Q: The target is Ribonuclease P protein component 1 from Candidatus Bathyarchaeota archaeon: MRTPSNLAYHELIGLPVRVIDPKDNTTVFSGKVVWETKNTLIIISEKGRRLTIPKHHRVFVFKLGDKEVVLKGESIAFRPEDRTGRIDP

The starting antibody Fv is: VH: EVQLLESGGGLVQPGGSLRLSCAASGFTFSNYTMSWVRQAPGKGLEWVSAIGGRGGSTYYADSVKGRFTISRDNSKNTLYLQMNSLRAEDTAVYYCVKGFGRNFVLGFHIMDSWGRGTTVTVSS VL: QSVLTQPPSVSEAPGQRVTIACSGSSSYSIGLLVSWYQQLPGKAPTLLIYYDDYRASGVSDRFSGSKSGTSASLAISGLQSEDEADYYCAAFDSSREAAVFGGGTKVTVL

The predicted pose of the binder on its target:
Amino acid sequence: MRTPSNLAYHELIGLPVRVIDPKDNTTVFSGKVVWETKNTLIIISEKGRRLTIPKHHRVFVFKLGDKEVVLKGESIAFRPEDRTGRIDP
Amino acid sequence: EVQLLESGGGLVQPGGSLRLSCAASGFTFSNYTMSWVRQAPGKGLEWVSAIGGRGGSTYYADSVKGRFTISRDNSKNTLYLQMNSLRAEDTAVYYCVKGFGRNFVLGFHIMDSWGRGTTVTVSS
Amino acid sequence: QSVLTQPPSVSEAPGQRVTIACSGSSSYSIGLLVSWYQQLPGKAPTLLIYYDDYRASGVSDRFSGSKSGTSASLAISGLQSEDEADYYCAAFDSSREAAVFGGGTKVTVL
């Protein structure tokens, strides 16, 4: 079950997301996660465009139900199968 | 430049009420999450409450839930904190705090502008 | 309870480097984003560092942040008398939907 405290260890596909430039905290893209690799998050924008977003040097705000969860891209820069199999000690 | 000016502090008996106000200027008020942070005499900082830019989302520390109500009037660029059922442990300087970045997303736990504070004293 | 733990005080001579640790009360928090605040005597706090290691606008590069696992650090290099202050770390506690502060660290320049 995905929660704000464990989202970094769960699958992100299907979540609404905003991509933040951490230098000035502005939203540069928004959309829905459709895929990810070790170093990228692929989203579909509100206009239907497919965007490949680097995880590094980005902050991501995911919508999980009525809550927003903030993750630094470096903290999720793992292959999905490696990240979702990890157990927080 | 960002300016935040708190008012409404004072001396009150336990069980009493106060309403704090914070006048904001120098930024587009409705774009930013706002918070109240307090500091008891000789103690550290304690986050109290936050409100999203449009006023629809509110958040409270467990220590004040049910007793304090945060609100904002974006037409007046003013943040409020209604404090009811006050206790001695609520004695503190209360700071008005602006969140970082536009559109409330990450604002209330990154606190980029602080007012000078207003003092609330609850004496029994 | 989610608590950020800081040493209560640190001291060093001018020109030296100090490091202030900030650790969570639990051993998780990979996604926990840390900010750091300086409070000069008698003044309101000011933001130094956000997102673990980004400096706020106008903050000297003598201040740097880092994070490893469940522990974050603020470093002050080239320590100066005007750096005497209380320093607080802060983070978001997602289970409570709340911001939390560390207990604060008093820096003394000898």
């Amino acid at each position: 079950m995905r929660t704000p405290s464990n989202l970094a260890y769960h699958e992100l596909i299907g979540l609404p997301v905003r991509v933040i430039d951490p230098k000035d905290n502005t939203t540069v893209f928004s959309g829905k996660v459709v895929w990810e690799t070790k170093n990228t998050l692929i989203i579909i924008s509100e206009k239907g465009r497919r965007l490949t977003i680097p995880k590094h040097h980005r902050v991501f705000v995911f919508k999980l139900g009525d809550k927003e969860v903030v993750l630094k891209g470096e903290s999720i820069a793992f292959r999905p199968e490696d990240r979702t199999g990890r157990i927080d000690p | 430049e960002v300016q935040l000016l708190e008012s409404g502090g004072g001396l009150v008996q336990p069980g009493g009420s106060l309403r704090l106000s914070c006048a904001a200027s120098g930024f587009t008020f409705s774009n930013y999450t706002m918070s109240w942070v307090r500091q008891a005499p000789g103690k550290g900082l304690e986050w109290v409450s936050a409100i999203g830019g449009r006023g629809g989302s509110t958040y409270y520390a467990d220590s004040v839930k049910g007793r304090f109500t945060i609100s904002r009037d974006n037409s007046k660029n003013t943040l409020y904190l209604q404090m009811n059922s006050l206790r001695a442990e609520d004695t503190a300087v209360y700071y008005c705090v602006k969140g970082f970045g536009r559109n409330f997303v990450l604002g209330f736990h990154i606190m980029d502008s602080w007012g000078r504070g207003t003092t609330v004293t609850v004496s029994s | 309870q989610s608590v950020l733990t800081q040493p209560p005080s640190v001291s060093e001579a001018p020109g030296q480097r100090v490091t202030i640790a900030c650790s969570g009360s639990s051993s998780y928090s990979i996604g926990l984003l840390v900010s750091w605040y300086q409070q000069l005597p008698g003044k309101a706090p000011t933001l130094l560092i956000y997102y673990d290691d980004y400096r706020a606008s106008g903050v000297s590069d003598r201040f740097s942040g880092s994070k490893s696992g469940t522990s974050a650090s603020l470093a002050i290099s080239g320590l100066q008398s005007e750096d005497e202050a209380d320093y607080y770390c802060a983070a978001f506690d997602s289970s409570r939907e709340a911001a939390v502060f560390g207990g604060g660290t008093k820096v003394t320049v000898l």

A: All structures and outcomes here are computed predictions, with nothing measured in a lab.

Q: The first step is L:Y50I, numbering each chain sequentially (H: heavy, L: light, target unprefixed). Framework residue L:Tyr50 hydrogen-bonds to the backbone of Pro22 and Lys23. Should I expect this substitution to boost binding?

A: No, expect a decline. The variant has no reliable pose, perhaps because isoleucine lacks the hydroxyl for those bonds. The starting design remains the template.

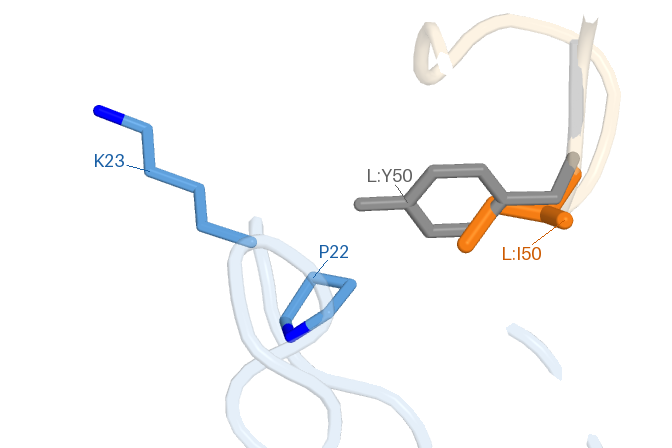
L:Y50I beside Pro22 and Lys23, with the old side chain gray, the new one orange and target residues blue. Dashes in these pictures mark polar contacts in a single prediction; the text goes by what most predictions agree on, which may be fewer bonds.

Q: In CDR-L2, L:Tyr51 rests against Pro22, Asn25 and Val59, hydrogen-bonds to Asn25, and bonds through its backbone to Lys72. Verdict on L:Y51R?

A: Highly detrimental, by prediction, with no dependable pose. A flexible, charged arginine probably cannot reproduce tyrosine's fit on this partly nonpolar patch.

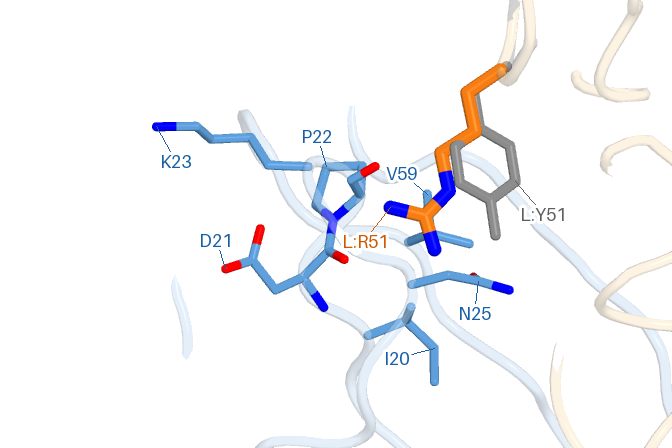
L:Y51R laid onto the template's pose, near Pro22, Asn25 and Val59.

Q: L:Ser94, in CDR-L3, touches Pro4 and hydrogen-bonds to the Ser5 backbone. Is the L:S94N variant going to bind the target worse?

A: No, better, in the prediction. L:Asn94 keeps Pro4, adds Val69 and bonds to the Val70 backbone instead, which its longer amide side chain may reach more easily. This becomes the template.

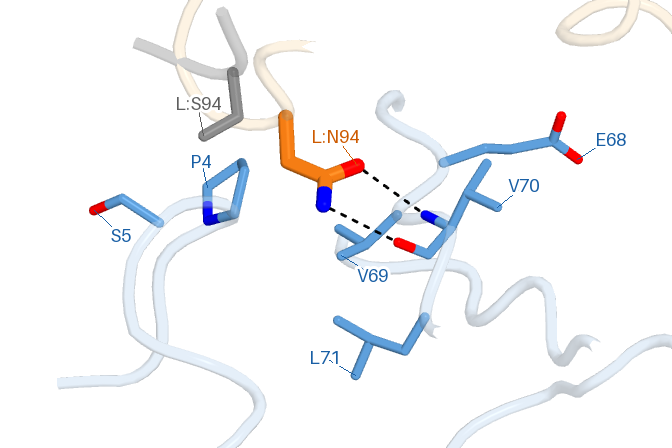
L:S94N with Pro4, Ser5, Val69 and Val70.

Q: In CDR-H3, H:Phe100 touches Asp24 and Asn25; H:Phe104 touches Arg18, Asn25 and Val61; and H:Leu106 touches Glu68 and Val70. Do H:F100K, H:F104R and H:L106H together bring about stronger binding than the template's?

A: No, predicted binding weakens. H:Lys100 keeps the old contacts, including a backbone bond to Asn25, and H:His106 adds Val61 and a hydrogen bond to Glu68. H:Arg104 has no stable contact, so lost aromatic packing is a plausible cause, though no substitution is isolated.

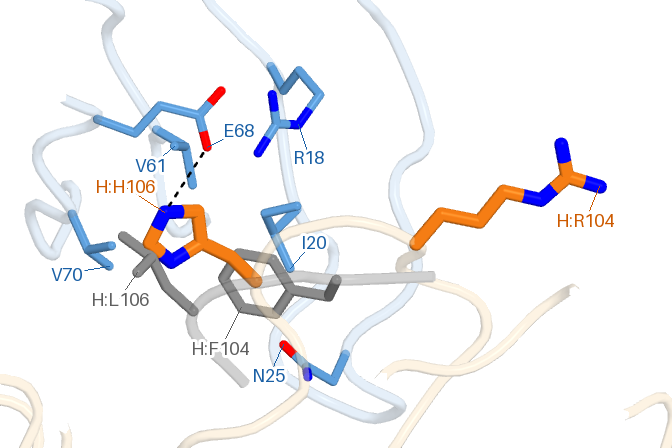
H:L106H and H:F104R with Arg18, Asn25, Val61, Glu68 and Val70.

Q: L:Y51M replaces the ring lying against Pro22, Asn25 and Val59. If we swap it in, does the binder hold onto the target any differently?

A: Yes, it is predicted to lose much of its hold, and its placement is uncertain. Methionine has neither ring nor hydroxyl, suggesting that hydrophobicity alone is insufficient here.

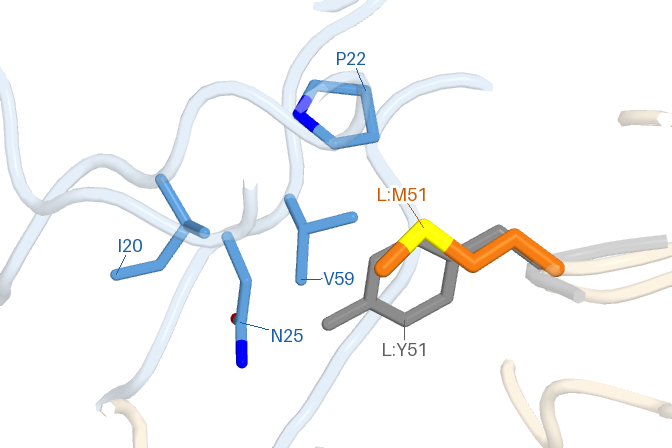
L:Y51M with Ile20, Pro22, Asn25 and Val59.

Q: H:Asn103 in CDR-H3 grazes Arg18, while L:Gly31 in CDR-L1 brushes Val70, Leu71 and Ser75. Should I expect H:N103D with L:G31F to boost binding?

A: Yes, a boost is predicted, and both join the template. H:Asp103 still only grazes Arg18, and L:Phe31 finds no consistent partner. Aspartate may complement arginine's charge, but the contacts don't explain the gain.

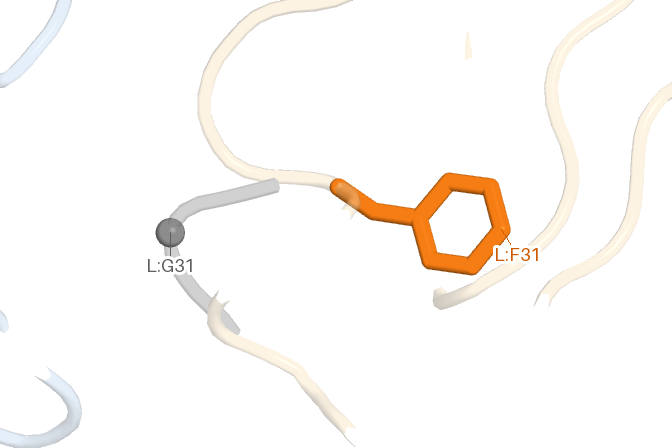
L:G31F, with the old binder laid onto the new pose and no target residue close enough to draw.

Q: L:Y51W puts a larger ring where tyrosine meets Pro22, Asn25 and Val59. Verdict?

A: Strongly detrimental in the prediction, leaving no trustworthy pose. Being aromatic seems insufficient too; the site probably needs tyrosine's size and hydroxyl placement.

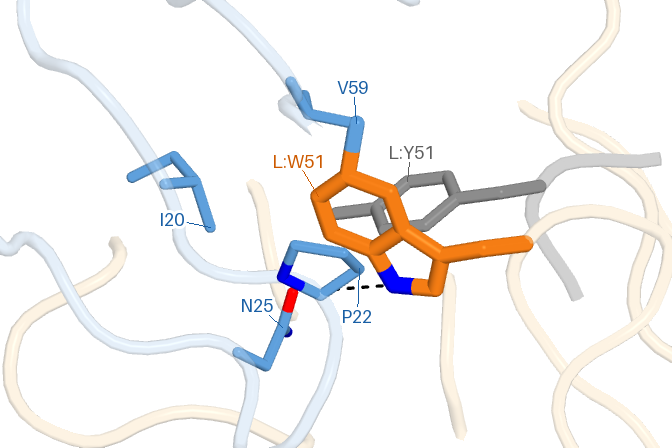
L:Y51W with Ile20, Pro22, Asn25 and Val59.

Q: L:Y50A with L:Y51L replaces both tyrosines, which hydrogen-bond to the Pro22 and Lys23 backbone and to Asn25, respectively. Is this variant going to bind worse?

A: Yes, far worse, as modelled. No convincing pose emerges, plausibly because neither new side chain can hydrogen-bond to that target loop.

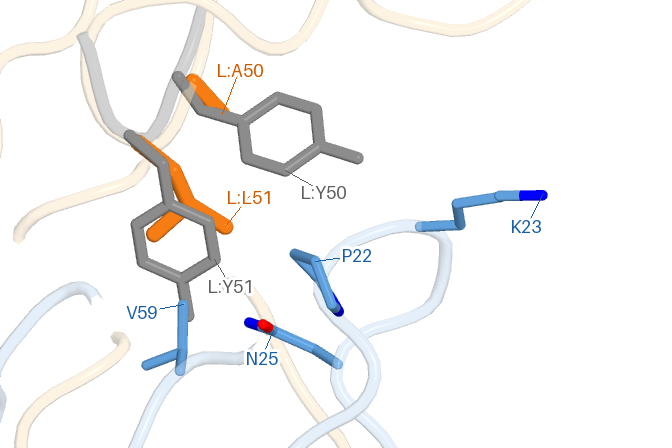
L:Y51L and L:Y50A laid onto the template's pose, beside Pro22, Lys23, Asn25 and Val59.

Q: L:Tyr54 in CDR-L2 leans on Pro22, and L:Glu97 in CDR-L3 now scarcely reaches Lys67. Does L:Y54T with L:E97Q bring about stronger binding than the template's?

A: No, computed binding weakens sharply. L:Gln97 lies against Lys67 and bonds to the Glu68 backbone, but L:Thr54 loses Pro22. Also gone are the L:Tyr50 bond to Pro22, the L:Tyr51 backbone bond to Lys72 and the L:Asp53 salt bridge with Lys72. The L:Tyr54 ring may brace this whole region.

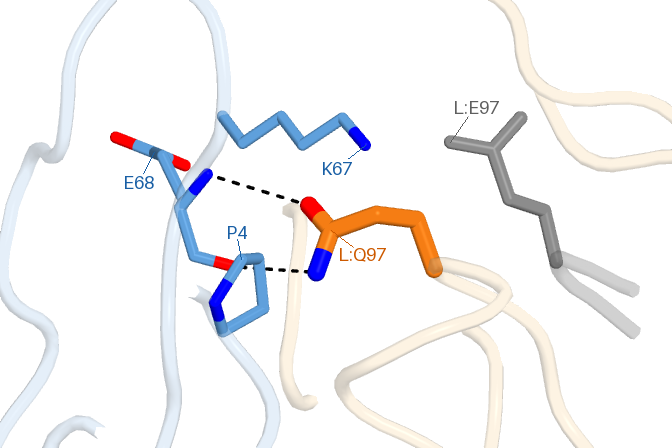
L:E97Q with Pro4, Lys67 and Glu68.

Q: H:Phe100 sits against Asp24 and Asn25, H:Gly101 skims both, and L:Asn94 touches Pro4. If we swap in H:F100Y, H:G101H and L:N94L, does the binder hold on any differently?

A: Yes, its predicted hold is far weaker, with no pose reliable enough to read. Histidine might crowd the target loop, or leucine might miss asparagine's polar interactions, but the effects can't be separated.

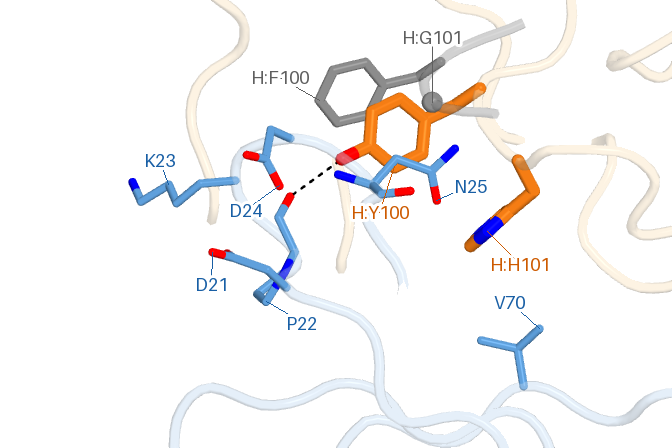
H:F100Y and H:G101H near Lys23, Asp24 and Asn25.

Q: H:Val105 in CDR-H3 and L:Phe92 in CDR-L3 currently lack stable contacts, and L:Glu97 just brushes Lys67. Should I expect H:V105Y, L:F92L and L:E97Q to boost binding?

A: Yes, expect a boost; all three enter the template. H:Tyr105 has no settled partner, L:Leu92 meets Val70, and L:Gln97 again engages Lys67 and the Glu68 backbone. The new nonpolar packing and hydrogen bond may both contribute.

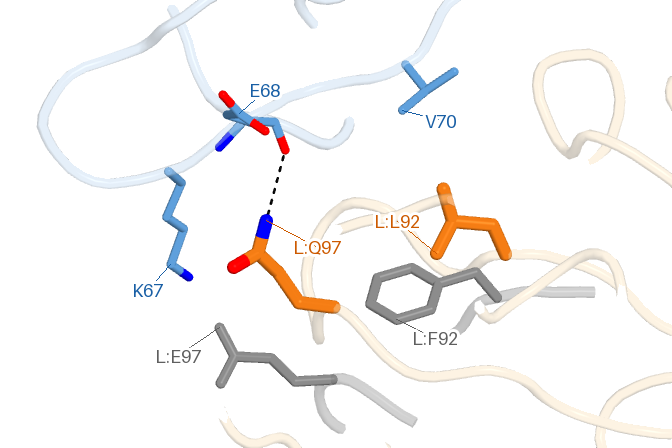
L:E97Q and L:F92L with Lys67, Glu68 and Val70.

Q: Neither H:Tyr32 in CDR-H1 nor L:Ala56 in CDR-L2 consistently touches the target. Verdict on H:Y32K with L:A56G?

A: Beneficial, by prediction, so both carry forward. Neither new residue makes a lasting contact, but H:Phe100 gains packing with Lys23, H:Phe104 with Ile20 and L:Tyr28 with Ser5. The effect may be indirect, through shifted loops.

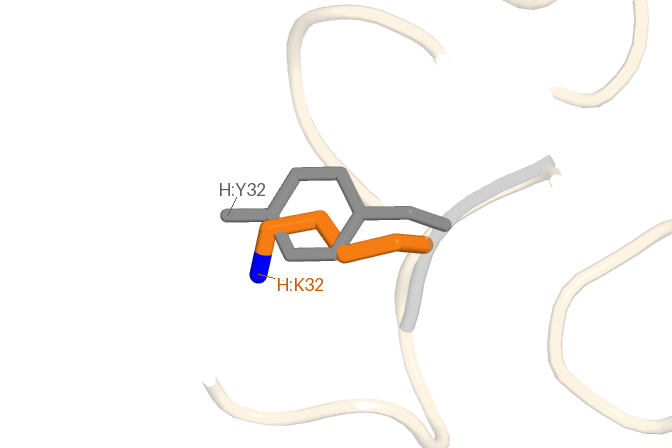
H:Y32K, with no target residue close enough to draw.

Q: H:Tyr105 now grazes Arg18 and Glu68, while H:Leu106 presses against Glu68 and Val70. Is the variant with H:Y105F and H:L106H going to bind worse?

A: Yes, much worse, in the prediction. H:Phe105 takes over Glu68 and Val70, while H:His106 moves to Ile20 and Val61 and hydrogen-bonds to Arg18. H:Asp103 loses a backbone bond to Arg18, and H:Phe104 loses Val70, suggesting an unfavorable rearrangement of CDR-H3.

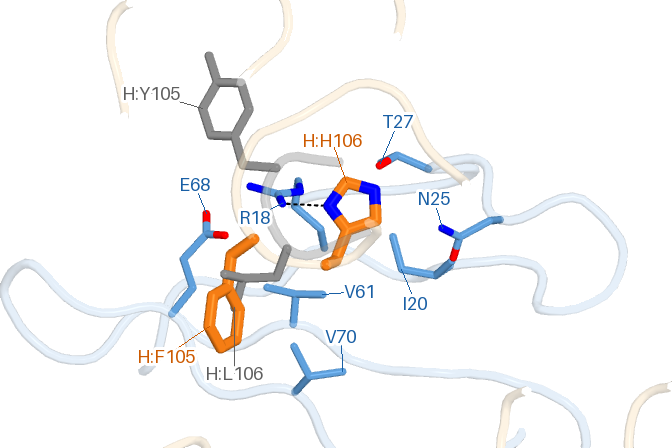
H:L106H and H:Y105F with Arg18, Ile20, Val61, Glu68 and Val70.

Q: H:Phe104 covers Ile20, Asn25, Val61 and Val70. Does H:F104D bring about stronger binding than the template's?

A: No, modelled binding weakens. H:Asp104 makes no stable contact, and H:Leu106 shifts from Glu68 toward Ile20 and Asn25. The H:Asp103 bond to Arg18 and the L:Tyr28 contact with Ser5 disappear. Arginine also disengages at this position, so the largely hydrophobic patch probably disfavors either charge.

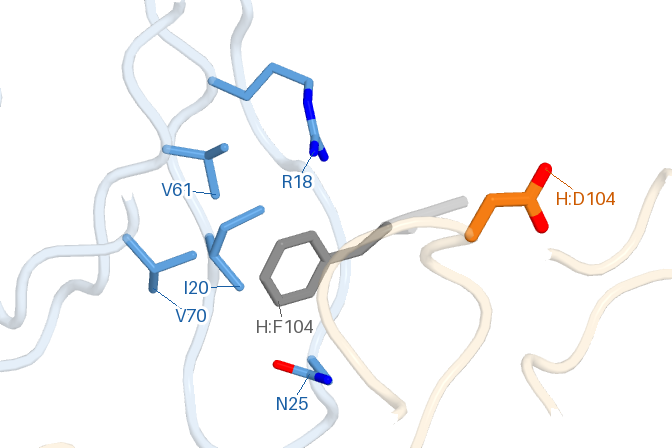
H:F104D with Ile20, Asn25, Val61 and Val70.

Q: H:Leu106 and L:Leu92 both touch Val70, and the former also meets Glu68. If we swap in H:L106V and L:L92S, does the binder hold on any differently?

A: Yes, a large loss of hold is predicted. H:Val106 only skims Ile20, Asn25 and Val61, and L:Ser92 disengages. H:Phe100 loses Lys23, and H:Phe104 loses Ile20 and Val61. The shorter side chains probably leave the hydrophobic cluster underfilled.

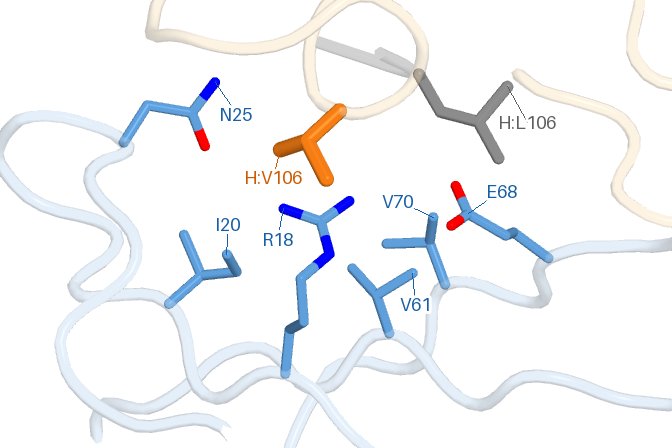
H:L106V with Ile20, Asn25, Val61, Glu68 and Val70.

Q: Which design is best overall?

A: The template carrying H:Y32K, H:N103D, H:V105Y, L:G31F, L:A56G, L:F92L, L:S94N and L:E97Q. It has a confidently modelled interface and is predicted to bind far better than the start.

Its sequence is: VH: EVQLLESGGGLVQPGGSLRLSCAASGFTFSNKTMSWVRQAPGKGLEWVSAIGGRGGSTYYADSVKGRFTISRDNSKNTLYLQMNSLRAEDTAVYYCVKGFGRDFYLGFHIMDSWGRGTTVTVSS VL: QSVLTQPPSVSEAPGQRVTIACSGSSSYSIFLLVSWYQQLPGKAPTLLIYYDDYRGSGVSDRFSGSKSGTSASLAISGLQSEDEADYYCAALDNSRQAAVFGGGTKVTVL

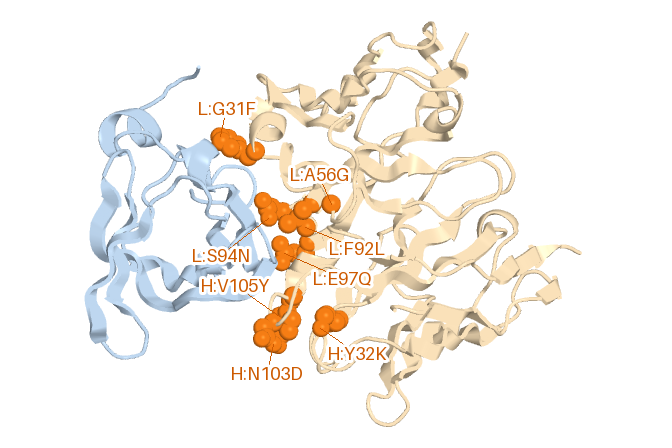
The final complex, with the target pale blue, the binder pale orange and side chains that differ from the start as orange spheres.

Q: What does this target want from a binder?

A: Around the target loop from Pro22 to Asn25, the predictions favor tyrosines that supply packing and hydrogen bonds: L:Tyr51 most clearly, L:Tyr50, and probably L:Tyr54. H:Phe100 lies along the same loop, while the acidic L:Asp52 and L:Asp53 pair with Lys72.

On the strands bearing Ile20, Val61 and Val70, they favor sizeable nonpolar side chains: H:Phe104, H:Leu106 and L:Leu92, alongside L:Leu33. The amides L:Asn94 and L:Gln97 suit the backbone of Val70 and Glu68, and in the final model L:Phe31 rests against Ala8, Tyr9 and Ser75.

The predictions argue against replacing L:Tyr50 or L:Tyr51, or putting a charge in place of H:Phe104. On evidence from combined substitutions only, they also discourage shrinking L:Tyr54, H:Leu106 or L:Leu92, and exchanging H:Leu106 for histidine.